# Editing a nanobody against a LuxR-type helix-turn-helix domain

The target was a LuxR-type helix-turn-helix domain from a Bacillaceae protein. The site comprised its N-terminal residues, two helices toward its C-terminus and the loop joining those helices. All structures and outcomes here came from computation, not from experiment.

Target sequence: MITLTPKEQEVLQRIAEDKTNNDISEELGISKRTVEHHISSIIRKLNVDSRVGAVVIAIKIGLLHI

Starting nanobody: QVQLQESGGGLVQAGGSLRLSCAASGNLFNVIFMGWYRQAPGKEREFVAGIVRNGGTAYADSVKGRFTISRDNAKNTVYLQMNSLKPEDTAVYYCAVITYEGGRSRLSKDYWGQGTQVTVSS

The predicted pose of the binder on its target:
Amino acid sequence: MITLTPKEQEVLQRIAEDKTNNDISEELGISKRTVEHHISSIIRKLNVDSRVGAVVIAIKIGLLHI
Amino acid sequence: QVQLQESGGGLVQAGGSLRLSCAASGNLFNVIFMGWYRQAPGKEREFVAGIVRNGGTAYADSVKGRFTISRDNAKNTVYLQMNSLKPEDTAVYYCAVITYEGGRSRLSKDYWGQGTQVTVSS
């Protein structure tokens, strides 16, 4: 079963809002390296090729609302 | 192109079970997702359950623990086992497939079945 952690969900939401890794790092109070780790995990869990693909699939399967 | 045929809908009493099937045909090379959506009268269509390429599954919170999605790759068919059905599950259920189409553009494209009615009486 695909399960995003709460932090992964927060990161994915901000990717959908077209924010940079720096923006996400500042808003969430985590390092840019940690942001990149979450993005890689999201991409792997959704089995897509990119952060853009992750947003597309997440919206379509109800993991993300915009 | 992808064609989808749903089956298995019907009328059932609350607490009962139904199994939906969705057979996919056509060009299935770039399928990244297969799943089920539903639309109740007066409501927007909502996600129910789905499977991604590597077999990972996702469920709407309202159906977790009651519904199980599975896939038979040999038949290109996805199934939705619906247990402990409630009147709130009454809806038209749609099978959907998402593909990556086009070369470098990686355009996604959605394919939908015609829908199958599920009615749960109290």

Residues were numbered sequentially along each chain, not by an antibody scheme. Each variant was compared with the parent sequence, meaning the best design up to that point.

## CDR2 at the target's loop and N-terminus

The first edit, N54T, replaced the binder's Asn54, which rested against target Asn47. When it was introduced into the parent sequence, predicted binding was greatly weakened. The variant had no reliable docked position. Threonine branches close to the backbone and may have suited this part of CDR2 poorly.

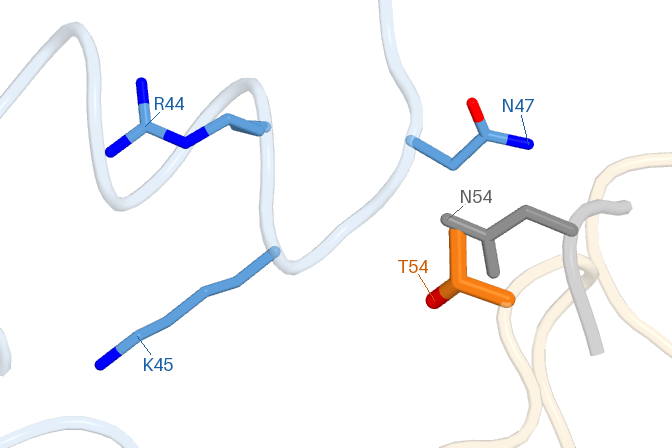
N54T near target Arg44, Lys45 and Asn47, with the old side chain gray, the new one orange and target residues blue. Here and below, any dashes link polar atoms that lie close in one sampled model; the description keeps to bonds found in a majority of the models.

T57N changed a CDR2 threonine whose backbone hydrogen-bonded to that of target Ile2. One would expect this variant to bind more weakly than the parent sequence. Its placement on the target was uncertain. Asparagine can make the same backbone bond, so threonine's preference for an extended conformation may have been what mattered.

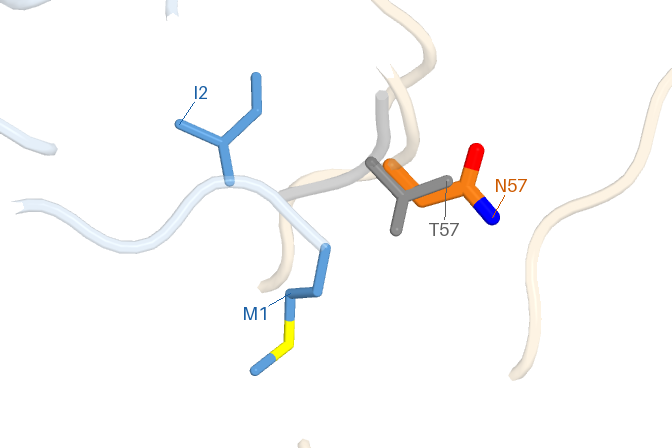
T57N laid onto the earlier design's pose, beside target Met1 and Ile2.

R53F replaced the CDR2 arginine that hydrogen-bonded to the backbone of target Asn47. With this edit applied, predicted binding was reduced. No convincing binding mode emerged. A phenyl ring cannot donate a hydrogen bond and was probably a poor match for this polar loop.

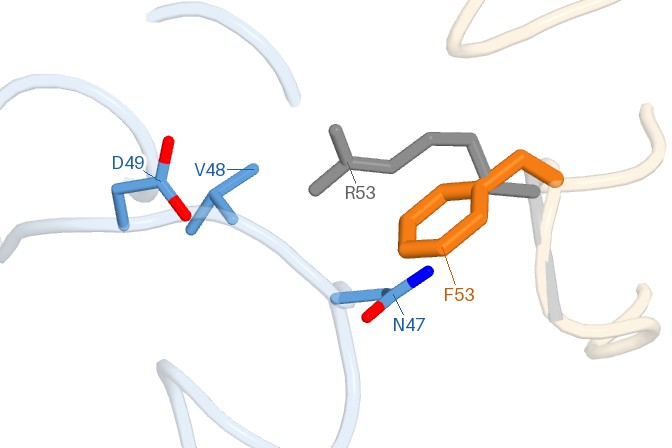
R53F laid onto the earlier design's pose, beside target Asn47, Val48 and Asp49.

N54G removed the binder side chain that lay against target Asn47. This variant was predicted to bind about as avidly as the parent sequence, which was kept. Gly54 only grazed Asn47, so the lost packing alone could hardly explain the threonine result. Glycine and asparagine both accept turn conformations that threonine resists, a plausible reason for the difference.

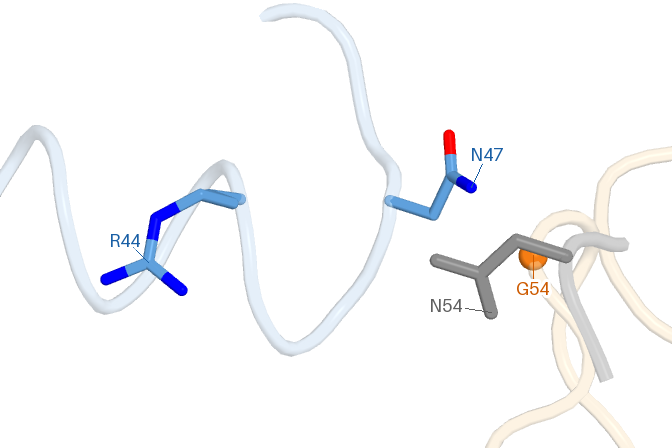
N54G beside target Arg44 and Asn47.

## CDR3 and CDR2 around the target's loop and last helix

S108K lengthened a CDR3 serine that brushed target Val56. I'd call it neutral for predicted binding, and it was not carried forward. Lys108 made no lasting contact with the target, perhaps because a charged tip had little to gain from a hydrophobic valine.

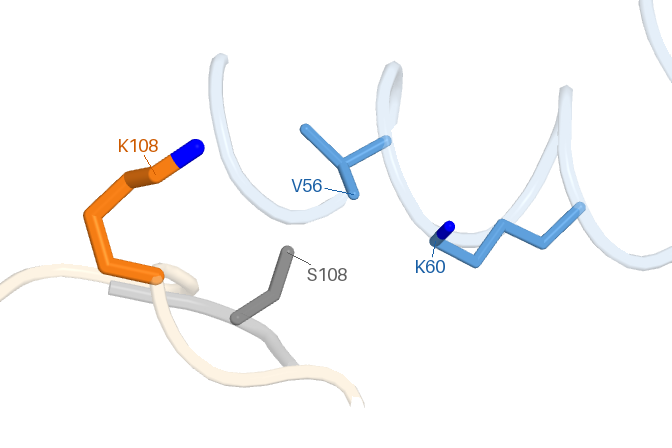
S108K near target Val56 and Lys60.

The next variant paired N54G, at the contact with target Asn47, with K109R, at a CDR3 lysine that had no consistent target contact. In summary, the pair was a large predicted setback. The binder could not be placed with confidence. Since N54G alone had been tolerated, K109R or the combination was suspect, but the contacts offered no explanation.

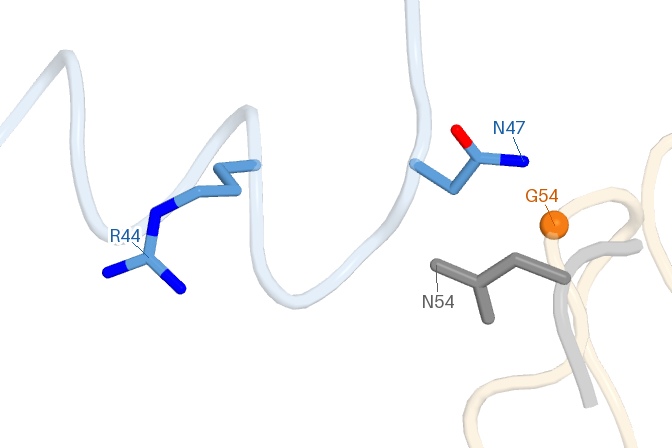
The N54G edit of this pair, beside target Arg44 and Asn47.

Y100V shrank a CDR3 tyrosine that lightly touched target Val48, Asp49 and Gly53. When it was introduced, predicted binding was essentially unchanged, and the parent sequence stayed. Val100 made no stable contact, while binder Arg53 gained packing against target Asn47. The ring apparently contributed little at this stage.

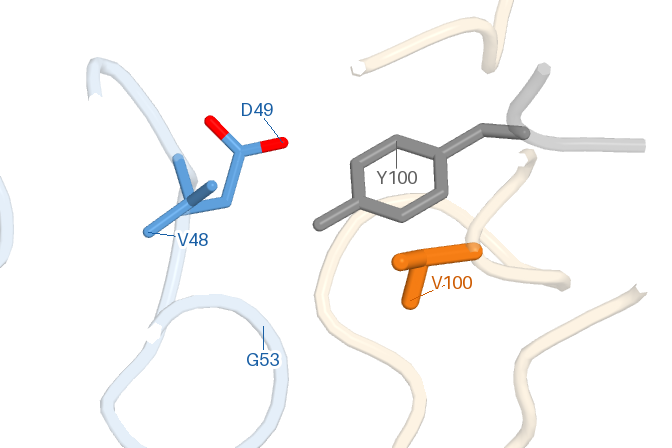
Y100V near target Val48, Asp49 and Gly53.

V52L was combined with N54G in CDR2, where Val52 packed against target Ile2 and Asn47, and Asn54 against Asn47. One would expect this variant to bind far more weakly than the parent sequence. It had no dependable pose. Leucine may have crowded the space that valine filled, although it was never tested without the glycine.

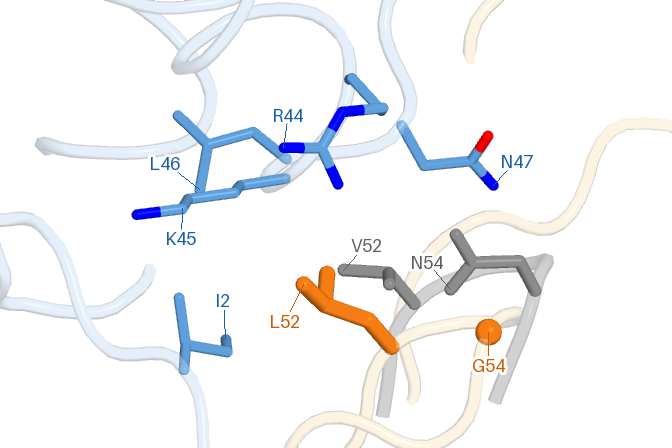
V52L and N54G with target Ile2, Arg44, Lys45, Leu46 and Asn47.

I98F and G103S were made together in CDR3. Ile98 lay against target Lys60, while Gly103 had no regular target contact. With both applied, predicted binding was enhanced, and the variant became the parent sequence. Phe98 still packed against Lys60, Ser103 remained without a steady partner, and binder Asn54 gained a hydrogen bond to the backbone of target Arg44. A ring could plausibly cover more of the lysine's hydrocarbon stem, but neither edit was tested alone.

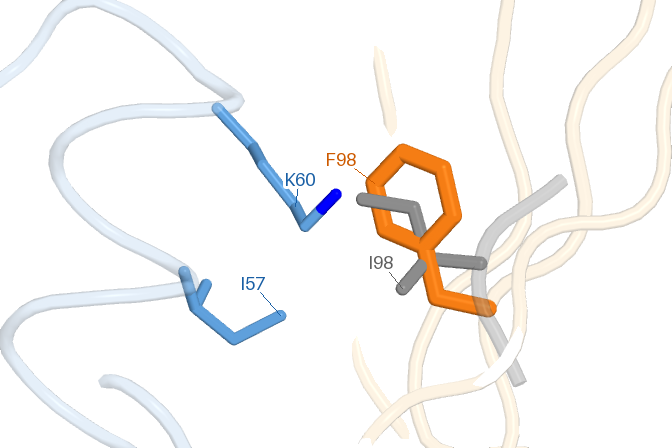
The I98F edit of this pair, beside target Ile57 and Lys60.

## CDR1 and CDR2 across the site

Y59G removed a CDR2 ring that only skimmed target Met1. The variant was predicted to bind about as avidly as the parent sequence and was set aside. Gly59 kept the faint contact, and the bond from binder Asn54 to the Arg44 backbone disappeared. Neither that bond nor the ring seemed essential.

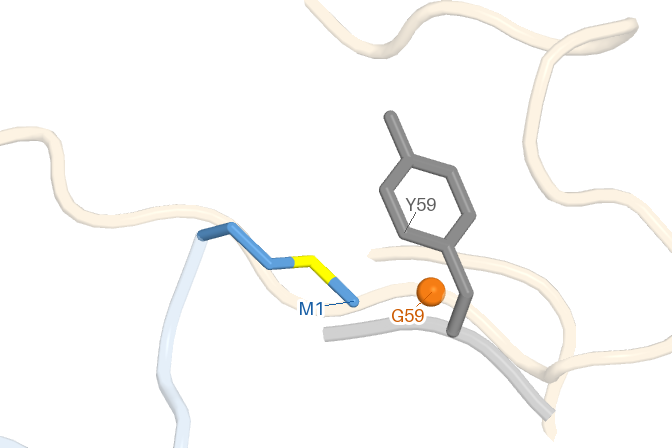
Y59G beside target Met1.

F33L changed a CDR1 phenylalanine that sat against target Ile61. I'd call it a winner for predicted binding, and it entered the parent sequence. Leu33 reached target Ile57 and Lys60 as well as Ile61. Binder Ala58 also settled against Ile61, while Asn54 lost its bond to the Arg44 backbone. In this background, the smaller, branched side chain may have let the hydrophobic surfaces fit more closely.

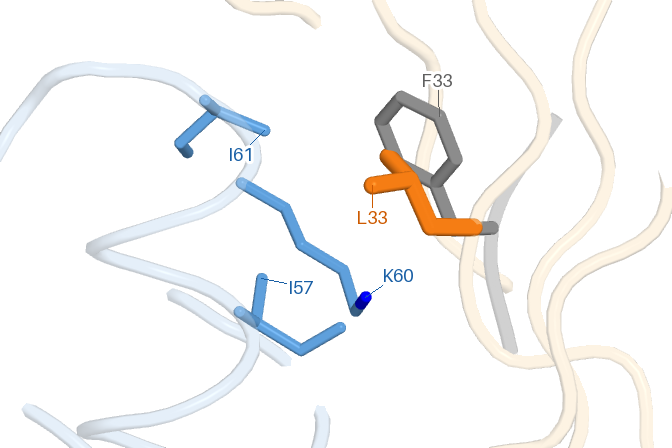
F33L beside target Ile57, Lys60 and Ile61.

V52Y was then paired with N54G. Binder Val52 touched target Ile2 and Asn47, and Asn54 by now had both packing and a backbone hydrogen bond with Asn47. In summary, this was a large predicted setback. No trustworthy pose was found. As with leucine, extra bulk at position 52 was a possible cause, but the effect could not be separated from that of the glycine.

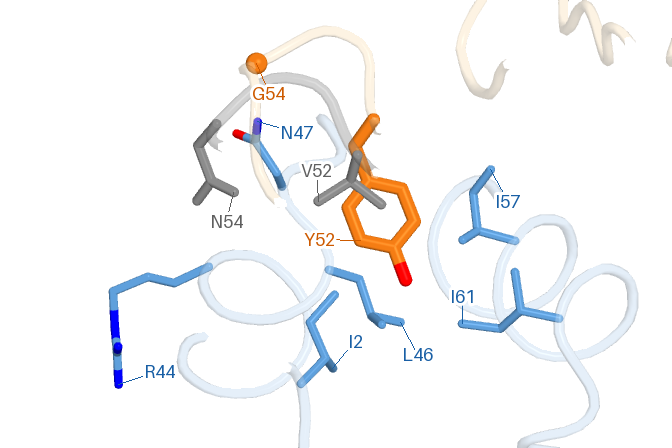
V52Y and N54G with target Ile2, Arg44, Leu46, Asn47, Ile57 and Ile61.

R53W replaced a binder arginine that, in this parent sequence, packed against target Asn47, hydrogen-bonded to its backbone and side chain, and formed a salt bridge with Asp49. When it was introduced, predicted binding was weakened. Trp53 barely reached Asn47, Asn54 lost its backbone bond to that residue, and Leu33 came away from Lys60. New links from binder Arg104 to Asp49 and from Asn54 to the Arg44 backbone evidently did not compensate. Both aromatic replacements thus suggested that the loop preferred a flexible, charged hydrogen-bond donor.

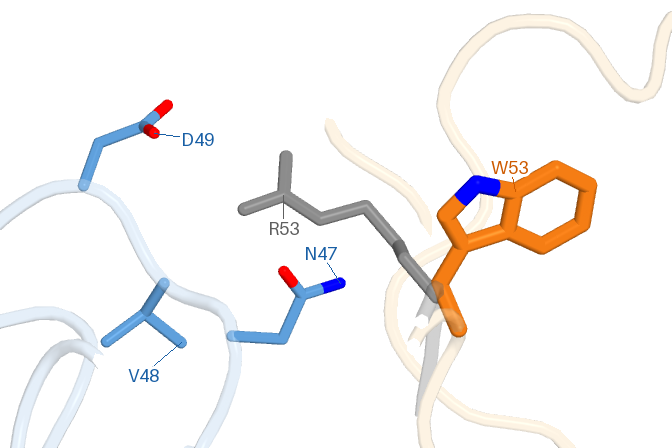
R53W beside target Asn47, Val48 and Asp49.

I32Q and G56L changed CDR1 Ile32, which packed against target Ile57, and CDR2 Gly56, which just brushed target Ile2. One would expect this variant to bind much more weakly than the parent sequence. The binder shifted, with Gln32 hydrogen-bonding to Asn47 and Leu56 lying against Ile2, Thr3, Leu4, Lys45 and Leu46. Binder Asn54 bonded to the Arg44 and Lys45 backbones, and Ala58 reached Leu63. However, Val52 lost its packing and Arg53 its bond to the Asn47 backbone. Either edit might have displaced the binder, and the many new contacts did not make up for the change.

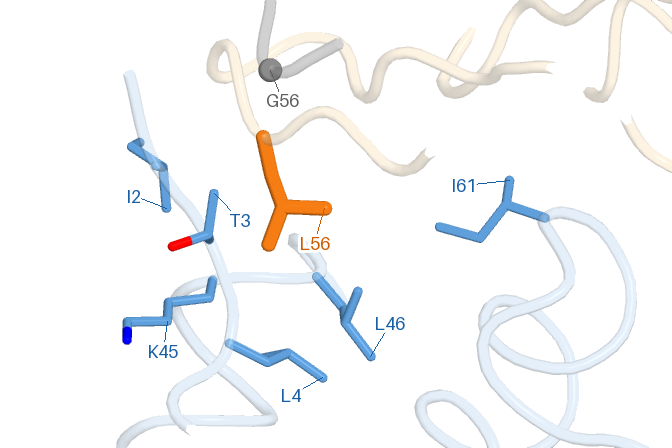
The G56L edit of this pair, with target Ile2, Thr3, Leu4, Lys45, Leu46 and Ile61.

## The target's hydrophobic helix face and N-terminus

S108I replaced the CDR3 serine, then in light contact with target Val56 and Lys60. With it applied, predicted binding was enhanced, and the variant became the parent sequence. Ile108 packed against Val56 and Ile57, and binder Tyr100 gained a hydrogen bond to the Asp49 backbone. Target Lys60 lost its packing with Leu33 and its salt bridge with Asp110. Since lysine at position 108 had brought no gain, the benefit probably came from placing a compact, nonpolar side chain on a nonpolar patch.

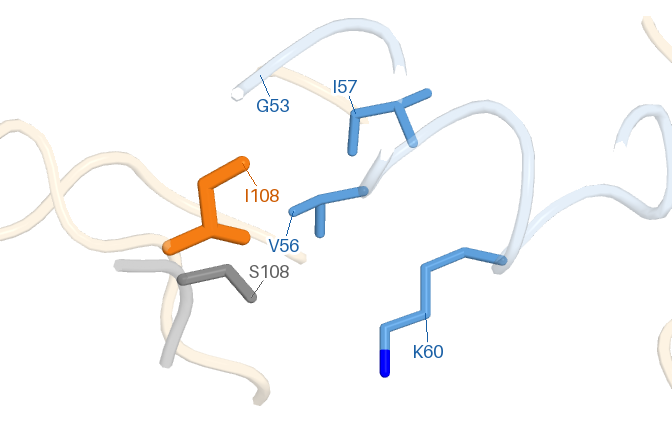
S108I with target Gly53, Val56, Ile57 and Lys60.

G56K added a side chain to the CDR2 glycine that grazed target Ile2. This variant was predicted to bind less avidly than the parent sequence, which was retained. Lys56 made only glancing contact with Met1 and Ile2, and binder Asn54 lost its backbone bond to Asn47. A large side chain here may have disturbed the CDR2 turn, which would also fit the variant carrying Leu56.

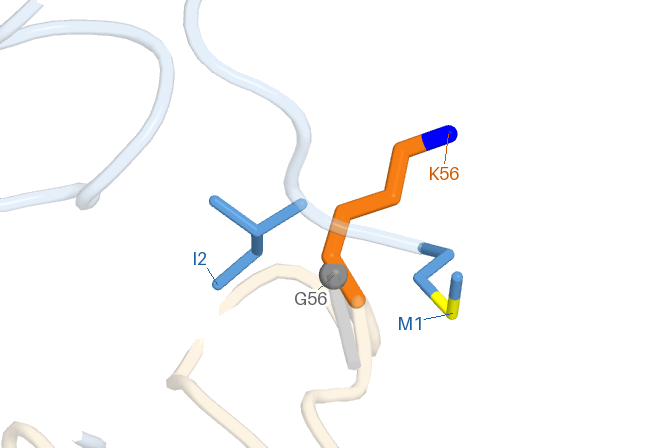
G56K beside target Met1 and Ile2.

L33F restored the original CDR1 residue in place of a leucine that packed against target Ile57 and Ile61. I'd call it neutral for predicted binding, and leucine was kept. Phe33 touched only Ile61, and binder Ala58 lost its contact there. Meanwhile, Val52 reached target Leu46 and the Asp110 salt bridge to Lys60 returned. Leucine's earlier advantage therefore seemed to depend on context, perhaps because Ile108 now covered Ile57 too.

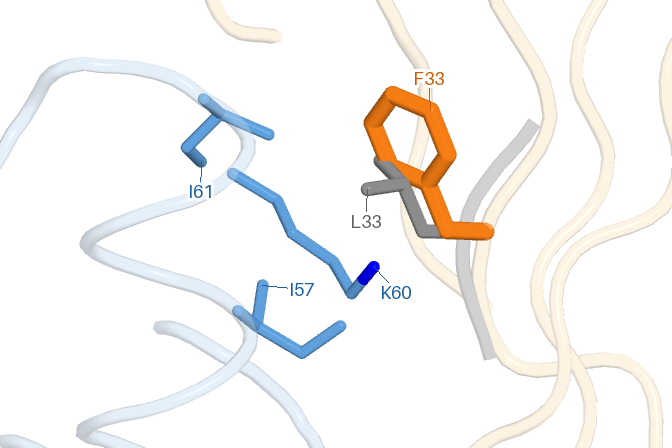
L33F beside target Ile57, Lys60 and Ile61.

## What this target wants from a binder

The best design carried F33L, I98F, G103S and S108I. It was predicted to bind far better than the starting nanobody, with moderate confidence in the modelled interface.

Final sequence: QVQLQESGGGLVQAGGSLRLSCAASGNLFNVILMGWYRQAPGKEREFVAGIVRNGGTAYADSVKGRFTISRDNAKNTVYLQMNSLKPEDTAVYYCAVFTYEGSRSRLIKDYWGQGTQVTVSS

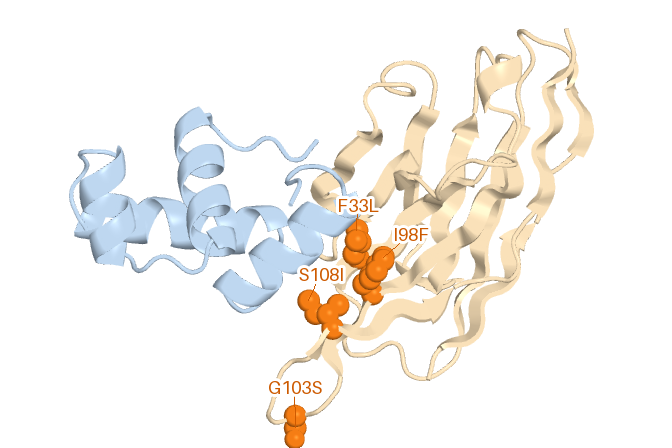
The final complex, with the target pale blue, the binder pale orange and side chains differing from the start shown as orange spheres.

The predictions favored hydrophobic cover for the target's last helix. Binder Ile32, Leu33 and Ile108 met Ile57, with Ile108 also reaching Val56, while Leu33, Phe47 and Ala58 met Ile61. Position 33 accepted either leucine or phenylalanine once Ile108 was present. Target Lys60 was held by packing from Phe98 and a hydrogen bond from Tyr37 to its backbone, and its salt bridge appeared dispensable.

At the target's loop, the predictions favored polar partners. Binder Arg53 and Asn54 lay against Asn47, while Arg106 formed a salt bridge with Asp49 and Tyr100 bonded to that residue's backbone. At the N-terminus, Val52 packed against target Ile2 and Thr57 paired with its backbone.

CDR2 was the least forgiving region. The predictions argued against aromatics at position 53, threonine at 54, asparagine at 57 and lysine at 56. Larger residues at 52, leucine at 56, glutamine at 32 and arginine at 109 also warranted caution, though each appeared only alongside another edit. Overall, the predictions favored preserving the shape and hydrogen bonds of CDR2 while improving nonpolar packing on the helix.